# Substitutions in a minibinder directed against Endonuclease I

The starting design is a helical minibinder of 65 residues that cannot be placed with confidence on its target, Endonuclease I. All structures and binding outcomes described here are computed predictions, and none comes from an experiment.

Target sequence: MKVRYRSKFEENIVNEIKKKKIKYKYEEYEIDYTQPAIDRTYLPDLYFPKTNIFVELKGRLTIEDRKKHLWIQDQTDFDIRFCFMNANNKIRKGSKTKYSDWCEANNFIWCDKNIPLDWMKQ

Starting binder sequence: MLSPEEYMARLFDVRELRDVLRGFRKAMRKARSDEDRDDAVFEALDEIRTARFANAREIEEELAQ

Each trial alters the best design so far, termed the parent, and is judged against it. Substitutions always refer to the binder.

## Trial 1: Phe53Ile

Phe53, on helix 3, has no reliable contacts in the starting design. When Phe53Ile replaces its ring with a branched aliphatic group, the predicted complex is about as tight as before, and the parent is kept. The placement remains too uncertain to suggest why.

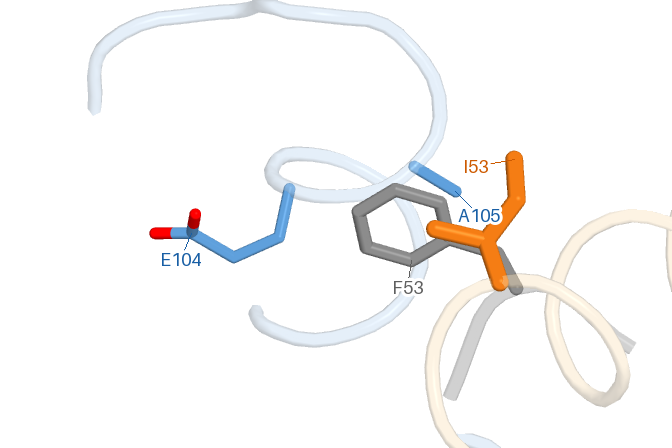
Phe53Ile near target Glu104 and Ala105, with the old side chain in gray, the new one in orange and target residues in blue. These views use one predicted model apiece and draw its polar contacts as dashes; some don't hold up in repeat predictions, and the text doesn't count them.

## Trial 2: Phe42Leu + Thr50Ser + Phe53Ile

Three helix 3 residues, none with an established partner, become smaller. In terms of predicted binding, the combination makes the binder inferior to the parent, and it is discarded. No dependable pose emerges. Loss of nonpolar surface may matter, but no single substitution can be blamed.

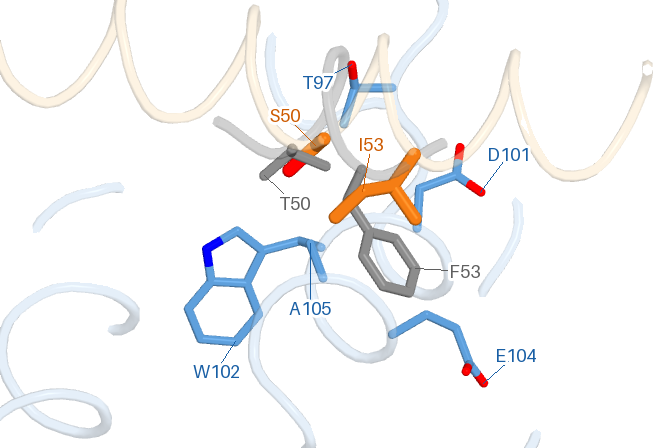
Thr50Ser and Phe53Ile with target Thr97, Asp101, Trp102, Glu104 and Ala105.

## Trial 3: Phe42Glu

An acid replaces aromatic Phe42 on helix 3, whose contacts are undefined. The variant's predicted engagement with the target remains steady, so the parent stands. With neither design reliably docked, this says little about what the position prefers.

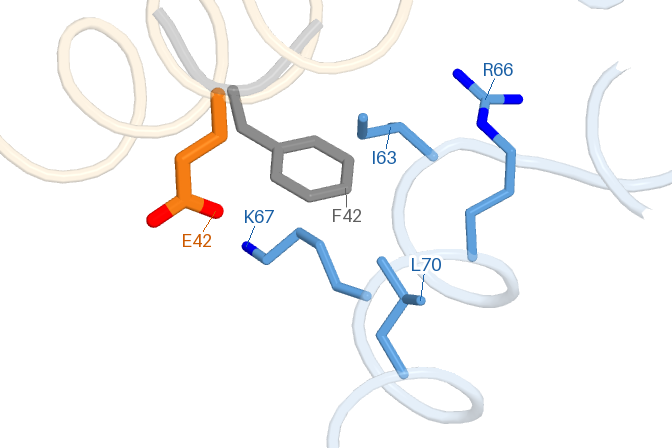
Phe42Glu with target Ile63, Arg66, Lys67 and Leu70.

## Trial 4: Glu43Met

Glu43, also on helix 3 and without an assignable partner, gives way to flexible, nonpolar methionine. Binding is expected to stay level with that of the parent, which is retained. The binder still has no settled orientation from which to interpret the change.

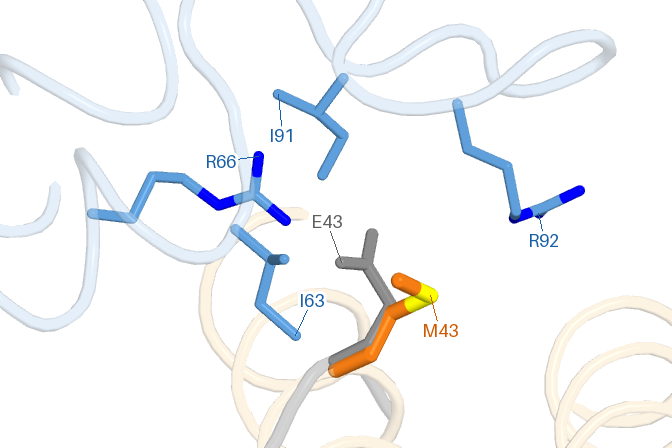
Glu43Met with target Ile63, Arg66, Ile91 and Arg92.

## Trial 5: Asp46Tyr

This trial puts a large aromatic side chain in place of Asp46, a helix 3 acid with unresolved contacts. The binder is predicted to bind more weakly than the parent and is set aside. Added bulk or lost charge could be responsible, but the uncertain pose cannot distinguish them.

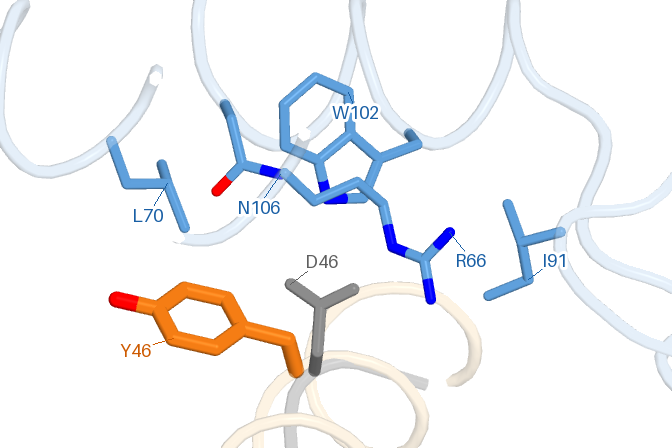
Asp46Tyr with target Arg66, Leu70, Ile91, Trp102 and Asn106.

## Trial 6: Glu47Asp

Glu47 on helix 3, likewise without defined partners, is shortened by a methylene group while keeping its charge. When Glu47Asp is introduced, the modelled complex is essentially no different in strength, and the parent remains. The aspartate's contacts are equally unclear.

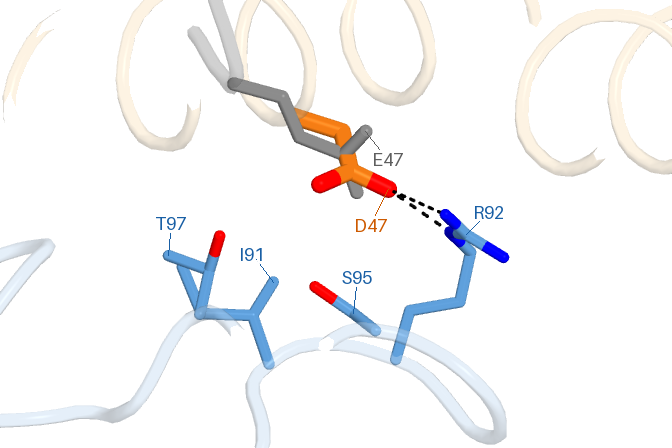
Glu47Asp with target Ile91, Arg92, Ser95 and Thr97.

## Trial 7: Glu16Arg + Asp39Pro + Glu47Trp

Three acids of unknown interface role are replaced: Glu16 on helix 2, and Asp39 and Glu47 on helix 3. The combination is predicted to leave the binder inferior to the parent and is dropped. Its position on the target is still unresolved. Proline may disturb the helix, and the shift toward positive charge may suit a lysine-rich target poorly, but neither effect is isolated.

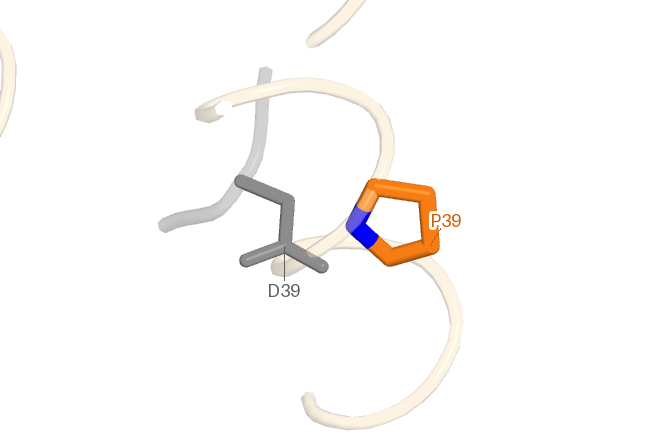
Asp39Pro, with the old binder laid onto the new pose and no target residue near enough to draw.

## Trial 8: Gly23Ala

A methyl group is added at Gly23 in helix 2, where no contact can yet be assigned. The variant's predicted engagement with the target intensifies, and it becomes the parent.

The binder now adopts a credible pose, with Ala23 resting against target Arg92. Alanine favors a helical backbone more than glycine does, so the gain may reflect a steadier helix 2 as well as the new contact.

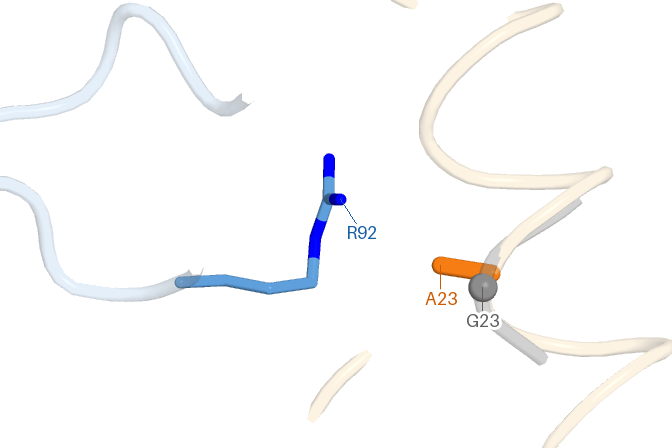
Gly23Ala beside target Arg92.

## Trial 9: Lys30Glu

This substitution reverses the charge of Lys30, a helix 2 residue that makes no persistent contact with the target. Binding is expected to stay level, and the parent is unchanged. Glu30 also finds no lasting partner, which suggests that the position lies outside the working interface.

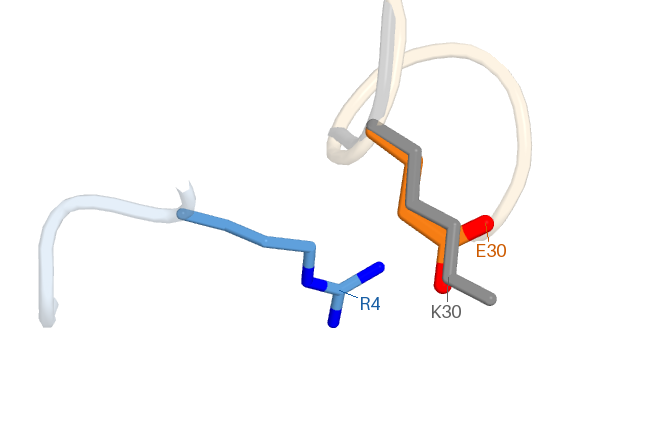
Lys30Glu and target Arg4, with the old binder superimposed on the new pose.

## Trial 10: Val20Tyr

Val20 on helix 2, which only grazes target Arg92, is enlarged to tyrosine. This binder is computed to bind more weakly than the parent and is not retained. Tyr20 merely brushes target Arg92 and Thr97, so the ring probably adds bulk at the edge of the interface without useful packing in return.

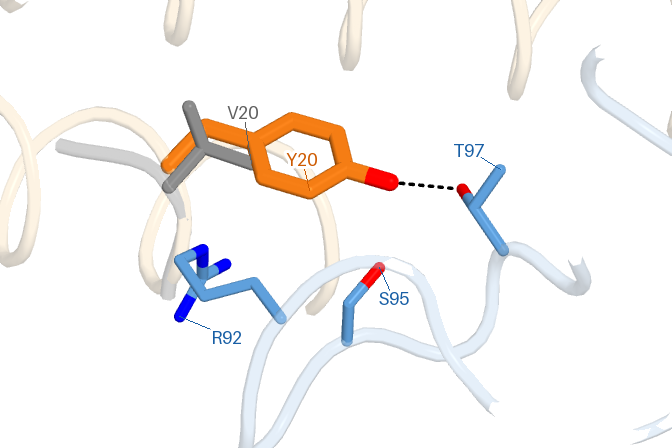
Val20Tyr with target Arg92, Ser95 and Thr97.

## Trial 11: Ala31Gly + Phe53Tyr + Ala54Val

Ala31 lies in a binder loop without a stable target contact. On helix 3, Phe53 lies against target Glu104 and Ala105, and Ala54 against target Asp101. When the three substitutions are introduced, the predicted complex is about as tight as before, so none is carried forward.

Tyr53 and Val54 keep the same partners, and the Gly31 backbone hydrogen bonds to target Arg6. Binder Glu43 gains packing with target Ile63, binder Arg57 pairs with target Asp101, and a like-charge approach of binder Arg32 to target Arg6 disappears. However, target Arg92 loses its salt bridge to Asp19 and its contact with Ala23. The gains and losses plausibly cancel.

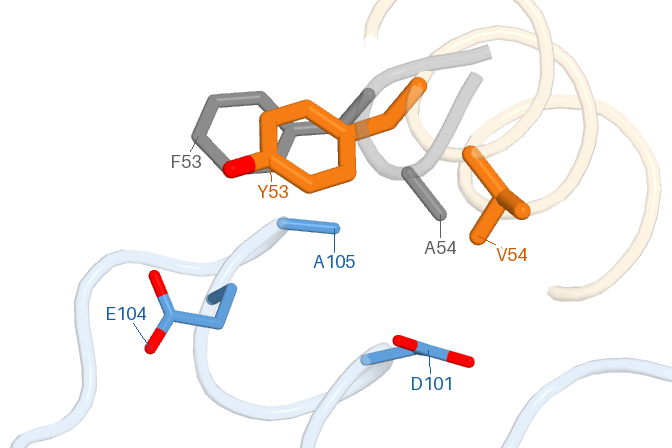
Phe53Tyr and Ala54Val with target Asp101, Glu104 and Ala105.

## Trial 12: Asp19Ser + Glu43Asp + Ala54Val

In the parent, Asp19 on helix 2 forms a salt bridge with target Arg92. On helix 3, Glu43 pairs with target Arg66, and Ala54 touches target Asp101. In terms of predicted binding, these substitutions make the binder far superior to the parent, and all three are carried forward.

Ser19 hydrogen bonds to Arg92, the shorter Asp43 keeps the Arg66 bridge while fitting against target Ile63, and Val54 stays on Asp101. Binder Arg57 exchanges packing against target Glu104 for a salt bridge with Asp101, and binder Arg32 no longer lies near the like charge of target Arg6. Several of these changes also occur in trial 11, but here Arg92 stays engaged, which may explain the difference. No substitution can be credited alone.

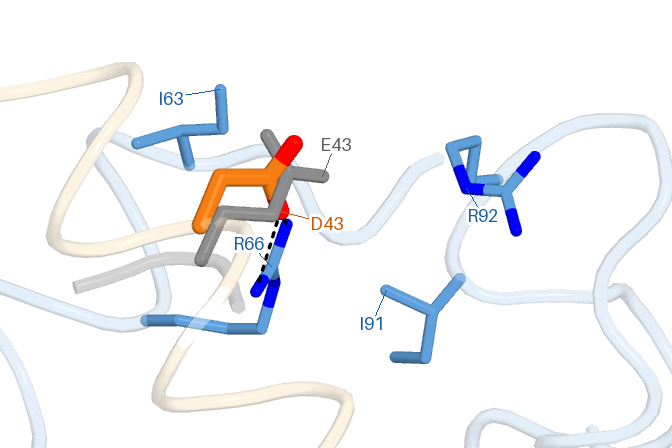
Glu43Asp with target Ile63, Arg66, Ile91 and Arg92.

## Trial 13: Phe42Asp

Phe42 on helix 3 now nestles among Ile63, Arg66, Lys67 and Leu70 of a target helix. With aspartate in its place, predicted engagement fades sharply, and the parent is kept.

Asp42 forms a salt bridge with Lys67, but the ring's packing is gone. Binder Asp39 also loses contact with Ile63, and binder Asp43 its bridge to Arg66. An ion pair apparently cannot replace a ring that covers aliphatic residues and the hydrocarbon stems of basic ones. Phe42Glu was presumably tolerated earlier because that parent had no settled interface to lose.

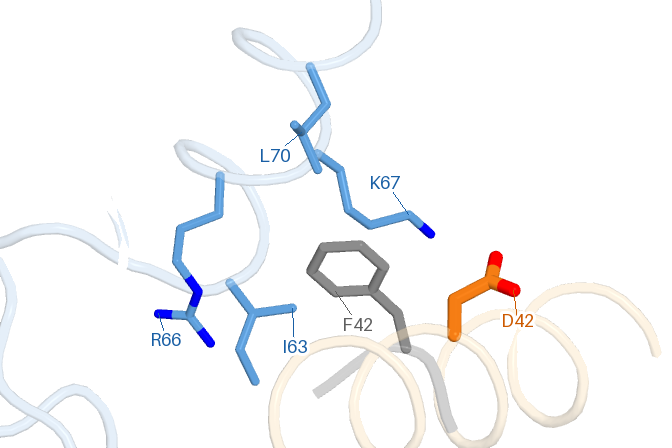
Phe42Asp with target Ile63, Arg66, Lys67 and Leu70.

## Trial 14: Ala51Leu

Ala51 on helix 3 only just reaches target Thr97. With the longer leucine there, binding is expected to increase, and the variant becomes the new parent.

Leu51 sits against target Lys96 and Thr97. Binder Glu47 gains packing with target Arg92, while binder Asn55 and Glu58 form a hydrogen bond and a salt bridge, respectively, with Lys96. Leucine seems to fill a gap beside this target loop and help its neighbors engage, outweighing a lost contact between binder Thr50 and target Ala105.

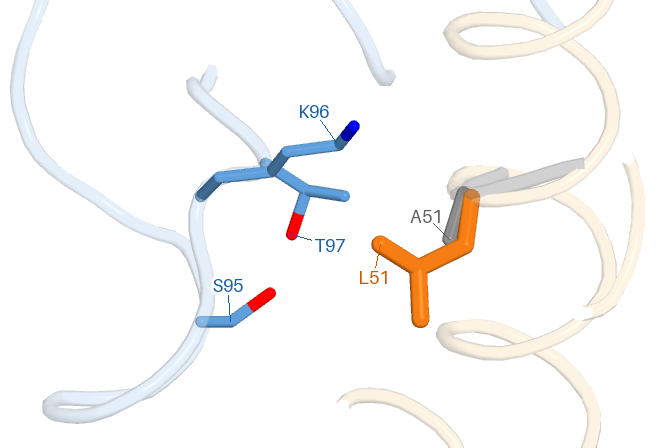
Ala51Leu with target Ser95, Lys96 and Thr97.

## Trial 15: Thr50Tyr

Tyrosine replaces Thr50, a helix 3 residue fitted against target Thr97, Asp101 and Trp102. This binder is predicted to bind far more weakly than the parent and is rejected. It can no longer be placed reliably, which suggests that the site is too confined for the ring and that the surrounding interface depends on a close fit here.

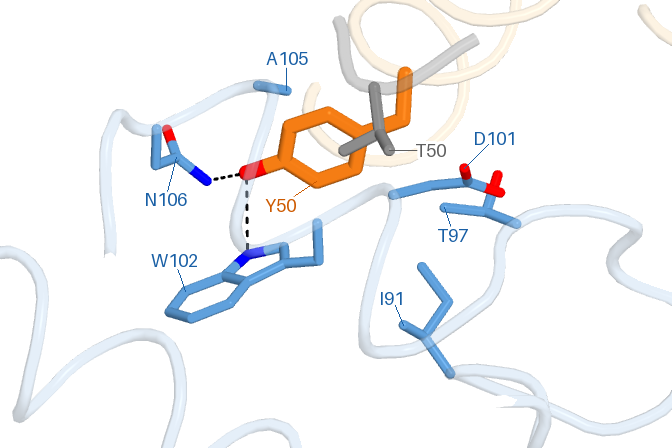
Thr50Tyr with target Ile91, Thr97, Asp101, Trp102, Ala105 and Asn106.

## Trial 16: Ser19Asp

Ser19 on helix 2, hydrogen bonded to target Arg92, reverts to the original aspartate. When Ser19Asp is introduced, the predicted complex is of much the same strength, and serine is retained. Asp19 restores the salt bridge to Arg92, so either polar interaction appears adequate. The gain in trial 12 therefore probably owes more to Glu43Asp, alone or with Ala54Val, than to Asp19Ser.

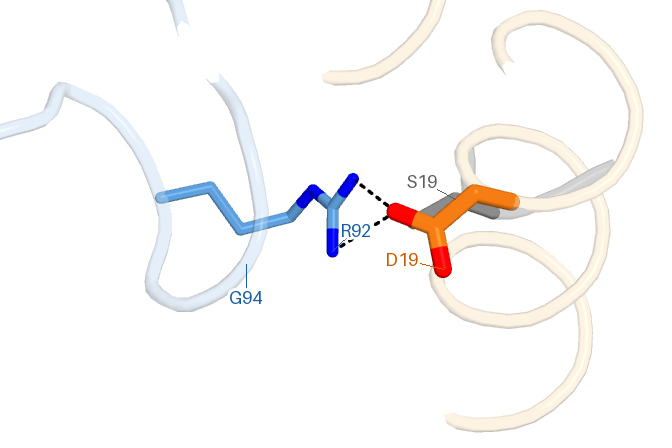
Ser19Asp with target Arg92 and Gly94.

## Trial 17: Glu16Asn

Glu16 on helix 2 lies along target Lys96 and forms a salt bridge with it. In terms of predicted binding, the shorter, neutral asparagine makes the binder far inferior to the parent, which is retained.

Asn16 still touches Lys96 but cannot pair with its charge. Binder Glu47 also loses its packing against target Arg92, and binder Asp39 comes near another acid, target Glu64. The Glu16 bridge may thus help to orient the whole binder.

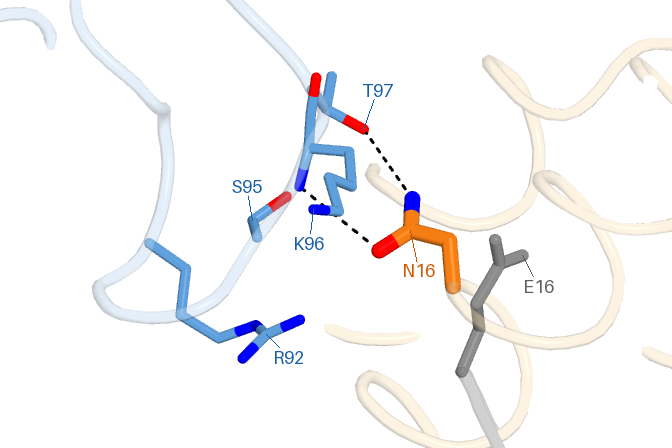
Glu16Asn with target Arg92, Ser95, Lys96 and Thr97.

## Final design: Asp19Ser + Gly23Ala + Glu43Asp + Ala51Leu + Ala54Val

The best design is that of trial 14, which inherits the substitutions of trials 8 and 12. It has a confidently modelled interface and is predicted to bind far better than the starting design.

Final binder sequence: MLSPEEYMARLFDVRELRSVLRAFRKAMRKARSDEDRDDAVFDALDEIRTLRFVNAREIEEELAQ

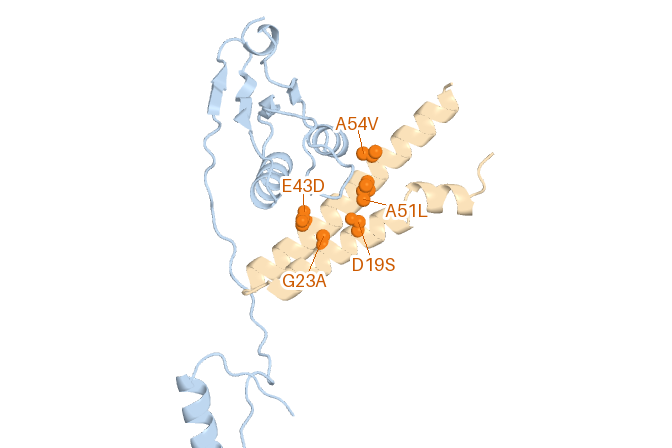
The final complex, with the target in pale blue, the binder in pale orange and side chains that differ from the start as orange spheres.

The predictions favor an interface carried mainly by binder helix 3, with side chains sized to their sites. These are a large hydrophobic ring at position 42 against target Ile63, Arg66, Lys67 and Leu70, a compact threonine at 50 beside target Trp102, and leucine at 51 against target Lys96 and Thr97. Binder Phe53 and Val54 extend the packing to target Asp101, Glu104 and Ala105.

Around this core, the favored design offers acids to the target's basic residues: Asp39 to Lys67, Asp43 and Asp46 to Arg66, Glu47 to Arg92, and Glu58 and especially Glu16 to Lys96. Binder Arg57 provides the opposite charge for target Asp101 and Glu104. On helix 2, alanine at 23 and either serine or aspartate at 19 suit target Arg92.

The predictions argue against bulky tyrosine at binder positions 20, 46 and 50, against an acid at 42 once the interface has formed, and against a short neutral side chain at 16.